Scientist: The binder covers a surface of helix, strand and loop on a PAS domain-containing protein from Hyphomicrobiales. The target's sequence is: MSNAATFHSRDCARFFGYWNSLPKRGLVPDRNAFDPVAIRDLMPMIVMIEYNDRQPAVFRYAGSGLTEILGYDPTRRPYLELLKDDAISSFFEASEPMMATPCGGRFGITVQAATGYVLECEALDLPFCNEREGSWIIMALVGVLGVVGMHDEEKVQILEIGAGEWIDIGAGLPRS

Scientist: The 67-residue minibinder starts as: MFRFFKRFKYFRILYEVYKKYKKKHGKDVSASLLVKVTYKVLKREGKGKSEDELVEIVLKAIEKALK

Folding the sequences together gives this model.
């Protein structure tokens, strides 16, 4: 039973392997060392979220596969605008430990797509810094695992961020 | 050593406002309202005020917007 998870896990292994291959500044690579050509075939399902002192968490890039799911390009918009109100706490619970430890994360995410389908997705989140800009960046590889429902097509949103698995990148794991 | 969490005042204020709103009102604040009001307050009053002061200003502004 080599299901979608098997294929997504291989893509996750490639993304994590690439991340590990990059020179690090402390525990994370600098964003400027990232070369999308090296993982070109994964880029359609990658998002980049930037954190800094001046803005909420903001999309800096969303691959074409993800913009098809959303029905628009979210670049330069706040990530929080996509969250269903009761998913906000899960976003903070995921984001804070990844920045503070630091660490990576692997999360289940439920998304209402532009089509009205409810998608079960898995995200592998890996941190970068941008020292020139003084920002923290999460690059996430997103895989669609399947369709789990159908909702009203009026609103594209992240319905749920599940409890995830933390990825130790050299500073240990967050305490729960 | 990067302690980026300490450097991200906007993120910290969003989270504190969210937590205080939920504790006070027993429900989640709208994500759209949280982002919009926090951005507006930080742009207007972000200089010269402590994070605790800004959190209270944002919380009050959200409550006013909902009346």
């Amino acid at each position: 039973m080599s299901n979608a998870a098997t294929f997504h896990s291989r893509d996750c292994a490639r993304f994590f392997g690439y991340w590990n291959s990059l020179p690090k500044r402390g525990l994370v690579p600098d964003r400027n060392a990232f070369d999308p050509v090296a993982i070109r075939d994964l880029m359609p399902m990658i998002v980049m979220i930037e954190y800094n002192d001046r803005q909420p968490a903001v999309f800096r890039y969303a691959g074409s596969g993800l913009t098809e799911i959303l029905g628009y390009d979210p670049t330069r918009r706040p990530y929080l605008e996509l969250l269903k109100d009761d998913a906000i706490s899960s976003f903070f619970e995921a984001s804070e430990p990844m920045m503070a430890t630091p660490c990576g994360g692997r999360f289940g995410i439920t998304v209402q797509a532009a089509t009205g389908y409810v998608l079960e997705c898995e995200a592998l989140d890996l941190p970068f810094c941008n020292e020139r800009e003084g920002s923290w960046i999460i690059m996430a590889l997103v895989g669609v695992l399947g369709v789990v429902g159908m909702h009203d097509e009026e609103k594209v949103q992240i319905l749920e961020i599940g409890a995830g698995e933390w990825i130790d990148i050299g500073a240990g794991l967050p305490r729960s | 050593m990067f302690r980026f969490f300490k450097r991200f005042k906007y993120f910290r204020i969003l989270y504190e406002v969210y937590k205080k709103y939920k504790k006070k009102h027993g429900k989640d604040v709208s994500a759209s309202l949280l982002v919009k009001v926090t951005y507006k307050v930080l742009k207007r009053e972000g200089k010269g005020k402590s994070e605790d002061e800004l959190v209270e200003i944002v919380l009050k502004a959200i409550e006013k917007a909902l009346k």

Colleague: That surface mixes hydrophobic side chains, such as Leu80, Ile88, Phe92 and Met99, with loops carrying Asp53, Asp85 and Asp86. All the structures and outcomes here come from prediction, and real binding may differ.

Scientist: Might the variant with F2Q and D28I be expected to bind more poorly?

Colleague: No; binding should be similar. The binder's loop residue Phe2 rests against the target's Arg25, a contact glutamine doesn't sustain. In another binder loop, Ile28 lies against the target's Asp85 and Asp86, as Asp28 does. The starting design remains the parent sequence.

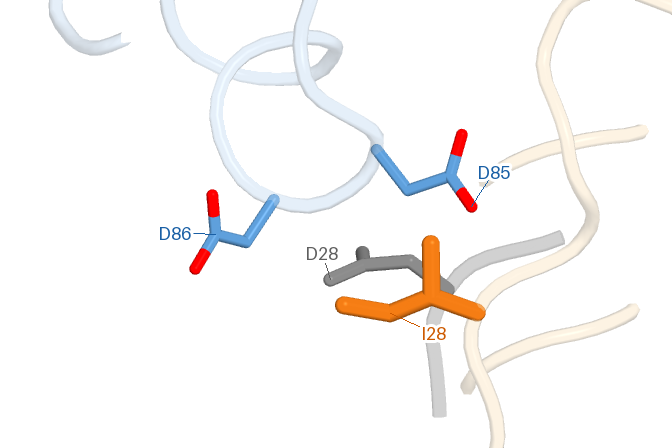
D28I beside Asp85 and Asp86, with the old side chain gray, the new one orange and target residues blue. These views use one predicted model apiece and draw its polar contacts as dashes; the text goes by what most predictions agree on, which may be fewer bonds.

Scientist: What's the binding outcome of D28Y?

Colleague: No meaningful shift is predicted. Tyrosine meets the same two target aspartates, and the binder's Tyr18 gains a hydrogen bond to the Asp85 backbone. Removing a negative charge near two acids might seem helpful, but it earns nothing here.

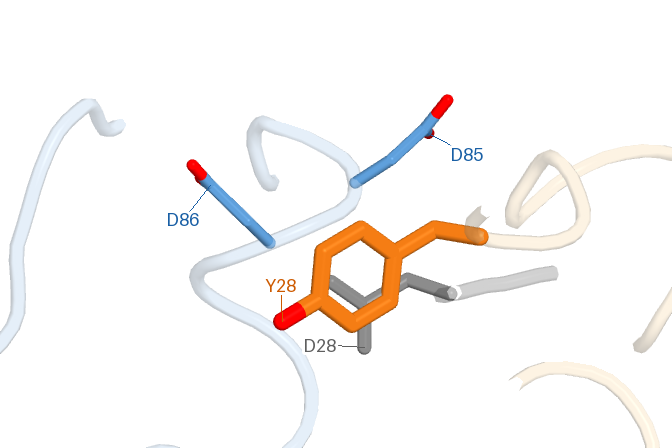
D28Y next to the target's Asp85 and Asp86.

Scientist: Does A31D weaken the interaction?

Colleague: Yes, it is predicted to weaken it severely. Ala31, in the binder's second helix, touches the target's Ile88 and hydrogen-bonds through its backbone to Asp85. With aspartate, no reliable bound arrangement emerges. A negative charge probably sits badly between hydrophobic side chains and an acidic loop.

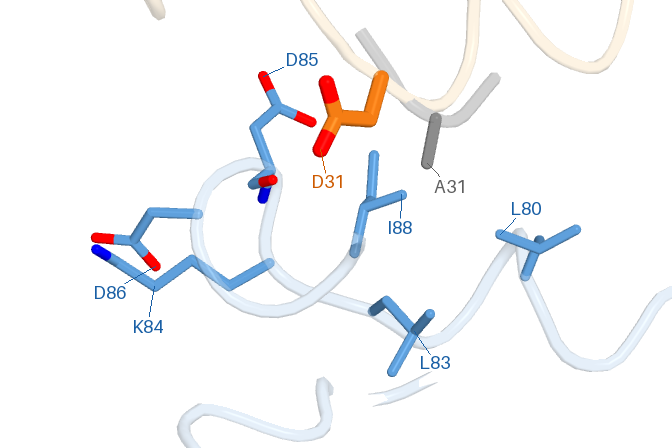
A31D laid onto the earlier pose, among the target's Leu80, Leu83, Asp85, Asp86 and Ile88.

Scientist: Evaluate F4A with D28N: better binder, worse binder, or equivalent?

Colleague: Equivalent, by prediction. Shrinking the binder's loop residue Phe4 gives up its contact with the target's Trp136, while Asn28 touches Asp85 but no longer Asp86. Neither lost contact seems essential.

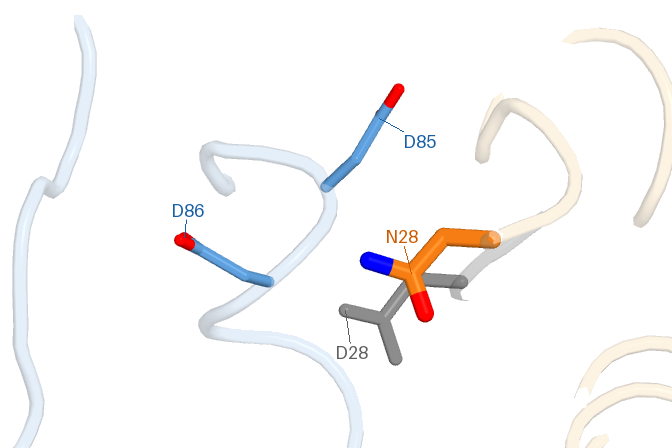
D28N near the target's Asp85 and Asp86.

Scientist: Describe the binding consequence of F5H.

Colleague: None, as modelled. Phe5, in the same binder loop, leans on the target's Met99, whereas the more polar histidine finds no lasting partner. That contact apparently contributes little.

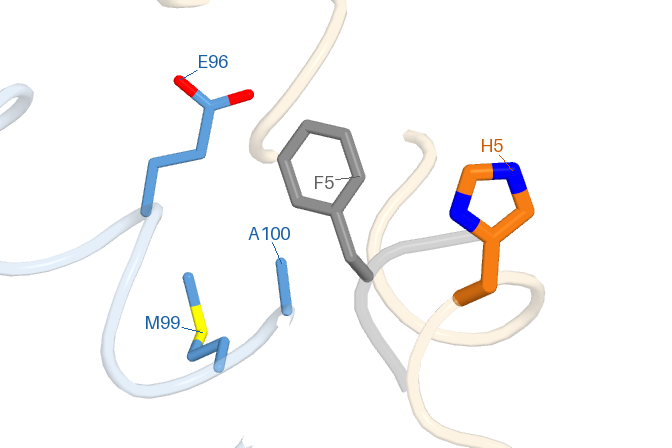
F5H with the target's Glu96, Met99 and Ala100.

Scientist: What does D28N do to binding on its own?

Colleague: Nothing notable; predicted binding holds steady. Where aspartate touches both target acids, asparagine keeps only Asp85 and hydrogen-bonds to its backbone. An amide can donate such a bond, unlike a carboxylate, yet no benefit follows.

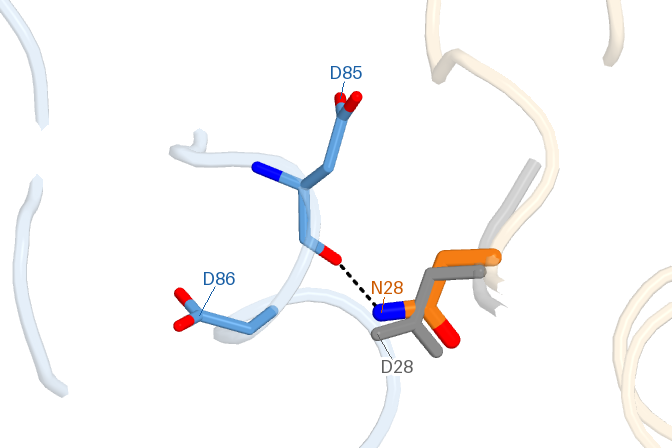
D28N alongside the target's Asp85 and Asp86.

Scientist: Might F8Y with Y10L be expected to bind more poorly?

Colleague: No; binding should be comparable. The binder's loop residue Phe8 touches the target's Tyr51, Asn52, Met99, Ser135 and Trp136, and tyrosine retains only Met99. In the binder's first helix, Leu10 keeps Tyr10's contacts with Gln55 and Pro56 but loses Arg54. The contacts don't explain why these losses are tolerated. The parent sequence is still the starting one.

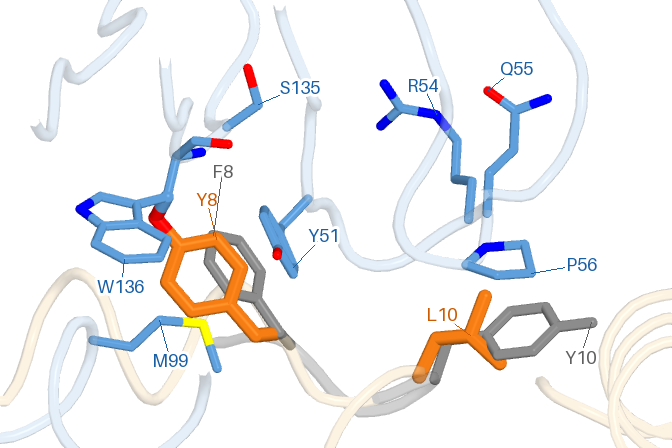
F8Y and Y10L with the target's Tyr51, Arg54, Gln55, Pro56, Met99, Ser135 and Trp136.

Scientist: What's the binding outcome of A31P?

Colleague: A predicted improvement. Proline cannot donate alanine's backbone hydrogen bond to the target's Asp85, but its ring nestles against Leu80, Leu83, Asp85 and Ile88. The binder's Leu34 also reaches Phe92, and its Asp28 moves from Asp85 to Ile88. Filling this hydrophobic nook likely outweighs the lost bond, and proline often suits the beginning of a helix. This variant becomes the parent sequence.

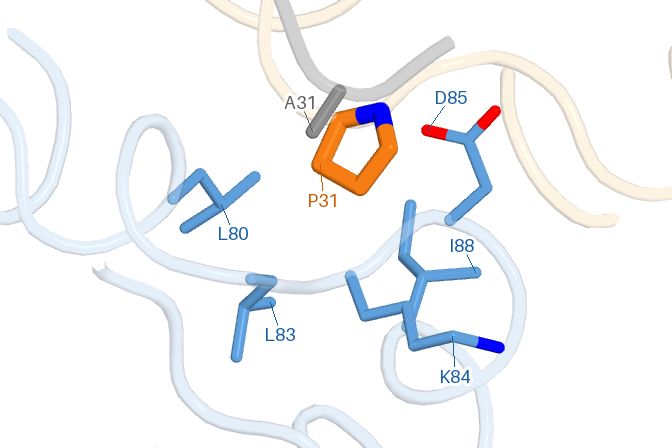
A31P among the target's Leu80, Leu83, Lys84, Asp85 and Ile88.

Scientist: Does D28V weaken the interaction?

Colleague: Yes, a weaker interaction is predicted. Valine touches the target's Asp85 in place of Ile88, and the binder's Tyr18 gains a hydrogen bond to the Ser89 backbone. Isoleucine is tolerated here in the starting design, so hydrophobicity alone is an unconvincing explanation. Asp28 stays.

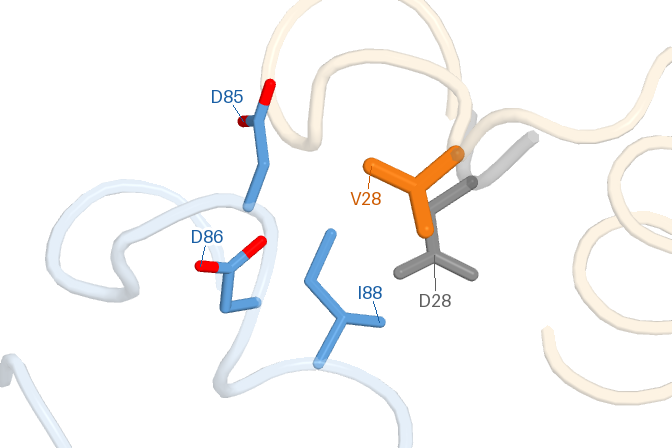
D28V with the target's Asp85, Asp86 and Ile88.

Scientist: Evaluate D28Y in this parent sequence: better, worse, or equivalent?

Colleague: Equivalent in the prediction. Tyrosine also leaves the target's Ile88, settling against Asp85 and Asp86, so losing Ile88 need not be costly. The binder shifts: its Tyr18 bonds to the Asp85 backbone but leaves Phe92, and its Pro31 leaves Leu80. Gains and losses may cancel, and the mutation isn't kept.

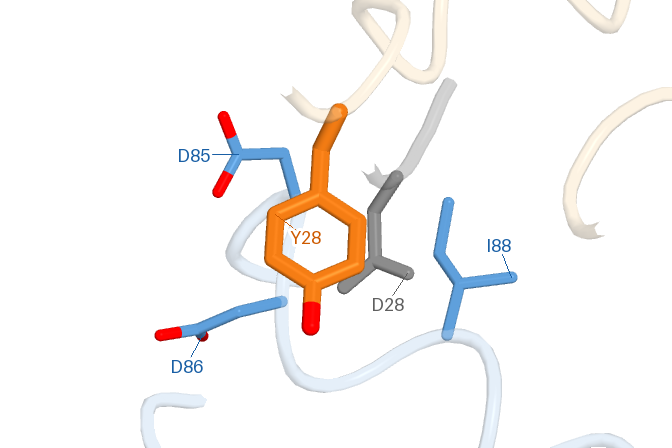
D28Y with the target's Asp85, Asp86 and Ile88.

Scientist: Describe the consequence of F4M with D28Q.

Colleague: Decline, as computed. The binder's Met4 reaches the target's Trp136, which Phe4 no longer holds in this parent, and Gln28 keeps the Ile88 contact. However, the binder's Lys9 loses its backbone hydrogen bond to Asp53, and Pro31 slips off Leu83. Those losses may matter, but neither mutation can be singled out, and both are dropped.

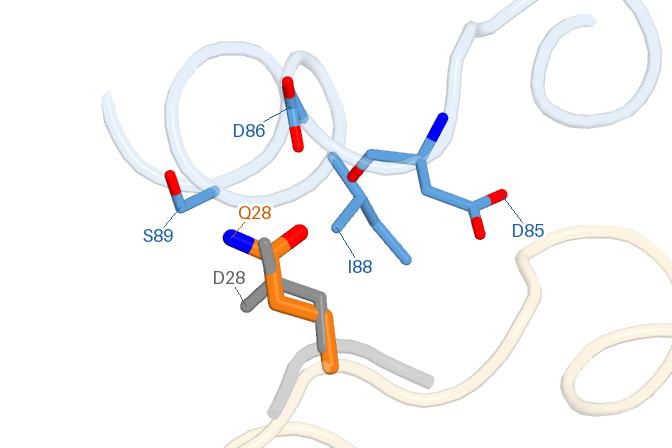
D28Q near the target's Asp85, Asp86, Ile88 and Ser89.

Scientist: What do Y10W and Y18H together do to binding?

Colleague: They are predicted to strengthen it. The binder's Trp10 covers the same target stretch as tyrosine, Asp53 through Pro56, with a broader ring. Farther along that helix, His18 gives up Ile88, keeps Ser89 and Phe92, and hydrogen-bonds to Ser89. The binder's Lys22 bonds to Ser89 too, though Lys9 loses its bond to Asp53. Either the larger ring or the new polar pairing could be responsible. Both mutations join the parent sequence.

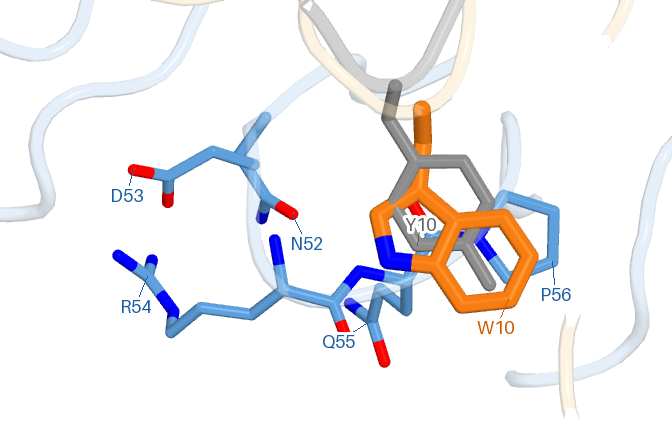
Y10W against the target's loop from Asn52 to Pro56.

Scientist: Might T38V be expected to bind more poorly?

Colleague: Yes, poorer binding is expected. Neither threonine nor valine at this position in the binder's second helix has a persistent target contact, so the interface offers no explanation. The hydroxyl may matter within the binder itself. Thr38 is retained.

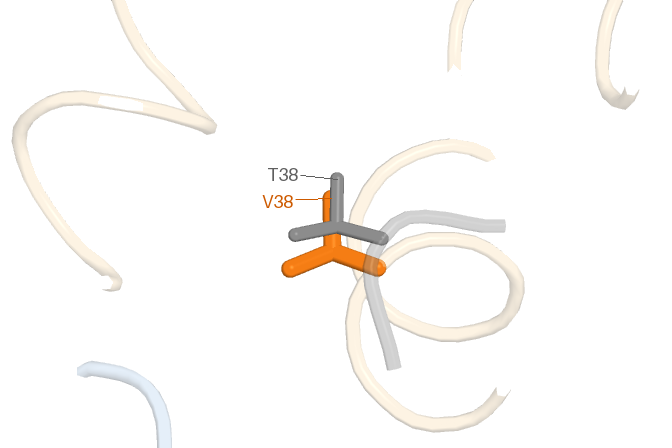
T38V, with no target residue near enough to draw.

Scientist: What's the binding outcome of L14E?

Colleague: An improvement, according to the prediction. Leu14, in the binder's first helix, lies against the target's Phe92, while glutamate only grazes Pro56, Leu80 and Phe92. Meanwhile the binder's Phe2 settles onto Glu96, Met99 and Ala100, and its Phe4 leaves Trp136. A charge is an unlikely partner for those hydrophobic neighbours, so the benefit may be indirect, through the rearranged loop. Glu14 enters the parent sequence.

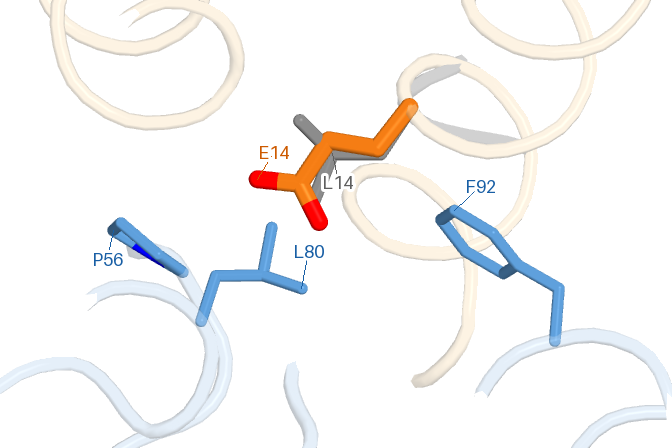
L14E near the target's Pro56, Leu80 and Phe92.

Scientist: Does D28N weaken the interaction in this setting?

Colleague: No, the modelled interaction is essentially unaffected. The binder's Asp28 now touches the target's Ile88 and hydrogen-bonds to Ser89. Asparagine preserves both and adds a bond to the Asp85 backbone, again without benefit, so aspartate stays.

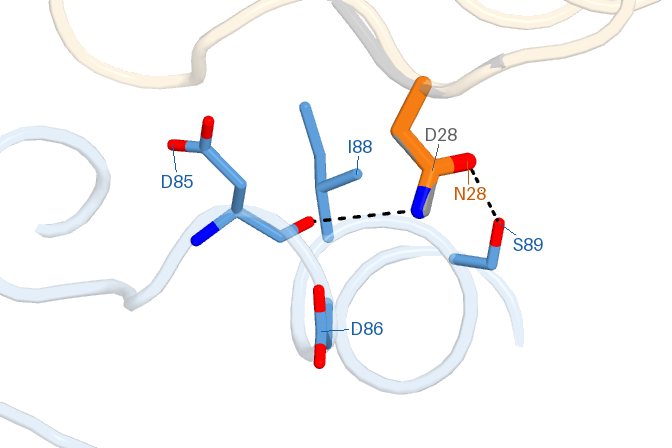
D28N with the target's Asp85, Asp86, Ile88 and Ser89.

Scientist: Evaluate F2D with F11L: better, worse, or equivalent?

Colleague: A worse binder is predicted. Aspartate abandons the contacts that the binder's Phe2 makes with the target's Glu96, Met99 and Ala100. In the first helix, Leu11 keeps Tyr51, Phe91 and Phe92 but misses Ser95, Glu96 and Met99, which Phe11 reaches. Both mutations uncover the same target helix, so either could be at fault. Neither is carried forward.

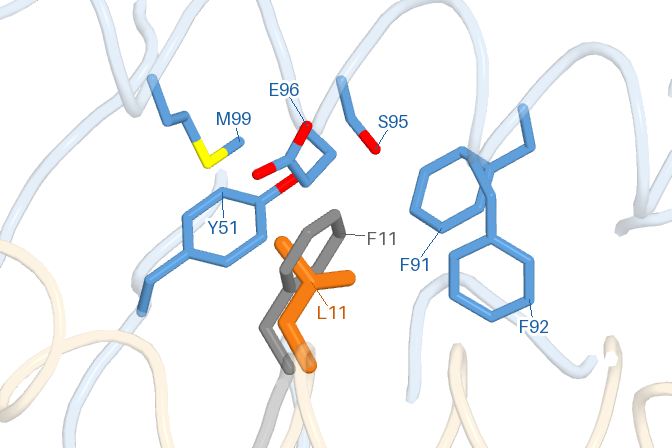
F11L with the target's Tyr51, Phe91, Phe92, Ser95, Glu96 and Met99.

Scientist: Describe the binding consequence of P31A.

Colleague: Decline, and the predicted drop is large. Alanine restores the backbone hydrogen bond to the target's Asp85 and still touches Ile88, but loses Leu80 and Leu83. The binder's Phe2, Asp28 and Val35 also lose Met99, Ile88 and Pro56, respectively. This suggests that proline helps seat the whole binder, so it stays.

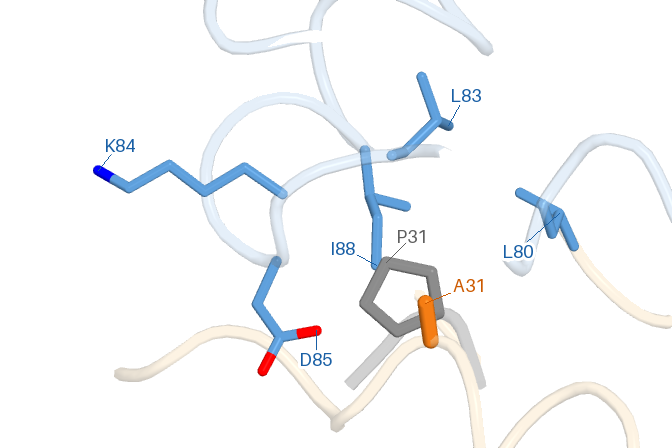
P31A among the target's Leu80, Leu83, Lys84, Asp85 and Ile88.

Scientist: Which design comes out best overall?

Colleague: The one carrying A31P, Y10W, Y18H and L14E, which is predicted to bind far better than the start, with a confidently modelled interface. Its sequence is: MFRFFKRFKWFRIEYEVHKKYKKKHGKDVSPSLLVKVTYKVLKREGKGKSEDELVEIVLKAIEKALK

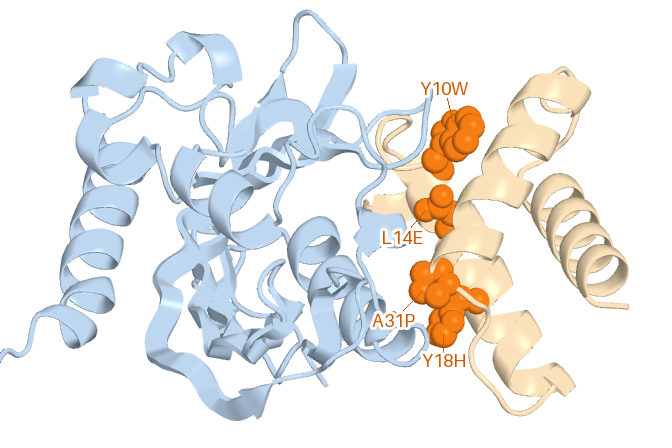
The final complex, with the target pale blue, the binder pale orange and the mutated side chains as orange spheres.

Scientist: So what does this target want from a binder?

Colleague: Most clearly, the predictions favor proline at binder position 31, against the target's Leu80, Leu83 and Ile88, with hydrophobic Leu34 and Val35 alongside. They favor keeping the binder's Phe11 on the patch around Tyr51, Phe92 and Met99, and its Phe2 nearby, though the evidence covers those two only jointly. The same caveat applies to a broad aromatic ring at binder position 10, over the Asp53 to Pro56 loop, and a histidine at 18 that bonds to Ser89.

Glutamate is preferred to leucine at binder position 14, and threonine to valine at 38, for reasons that remain unclear. Position 28 accepts asparagine or tyrosine without gain. The predictions argue against valine there once Pro31 is present, against F2D combined with F11L and, above all, against aspartate or a return to alanine at position 31.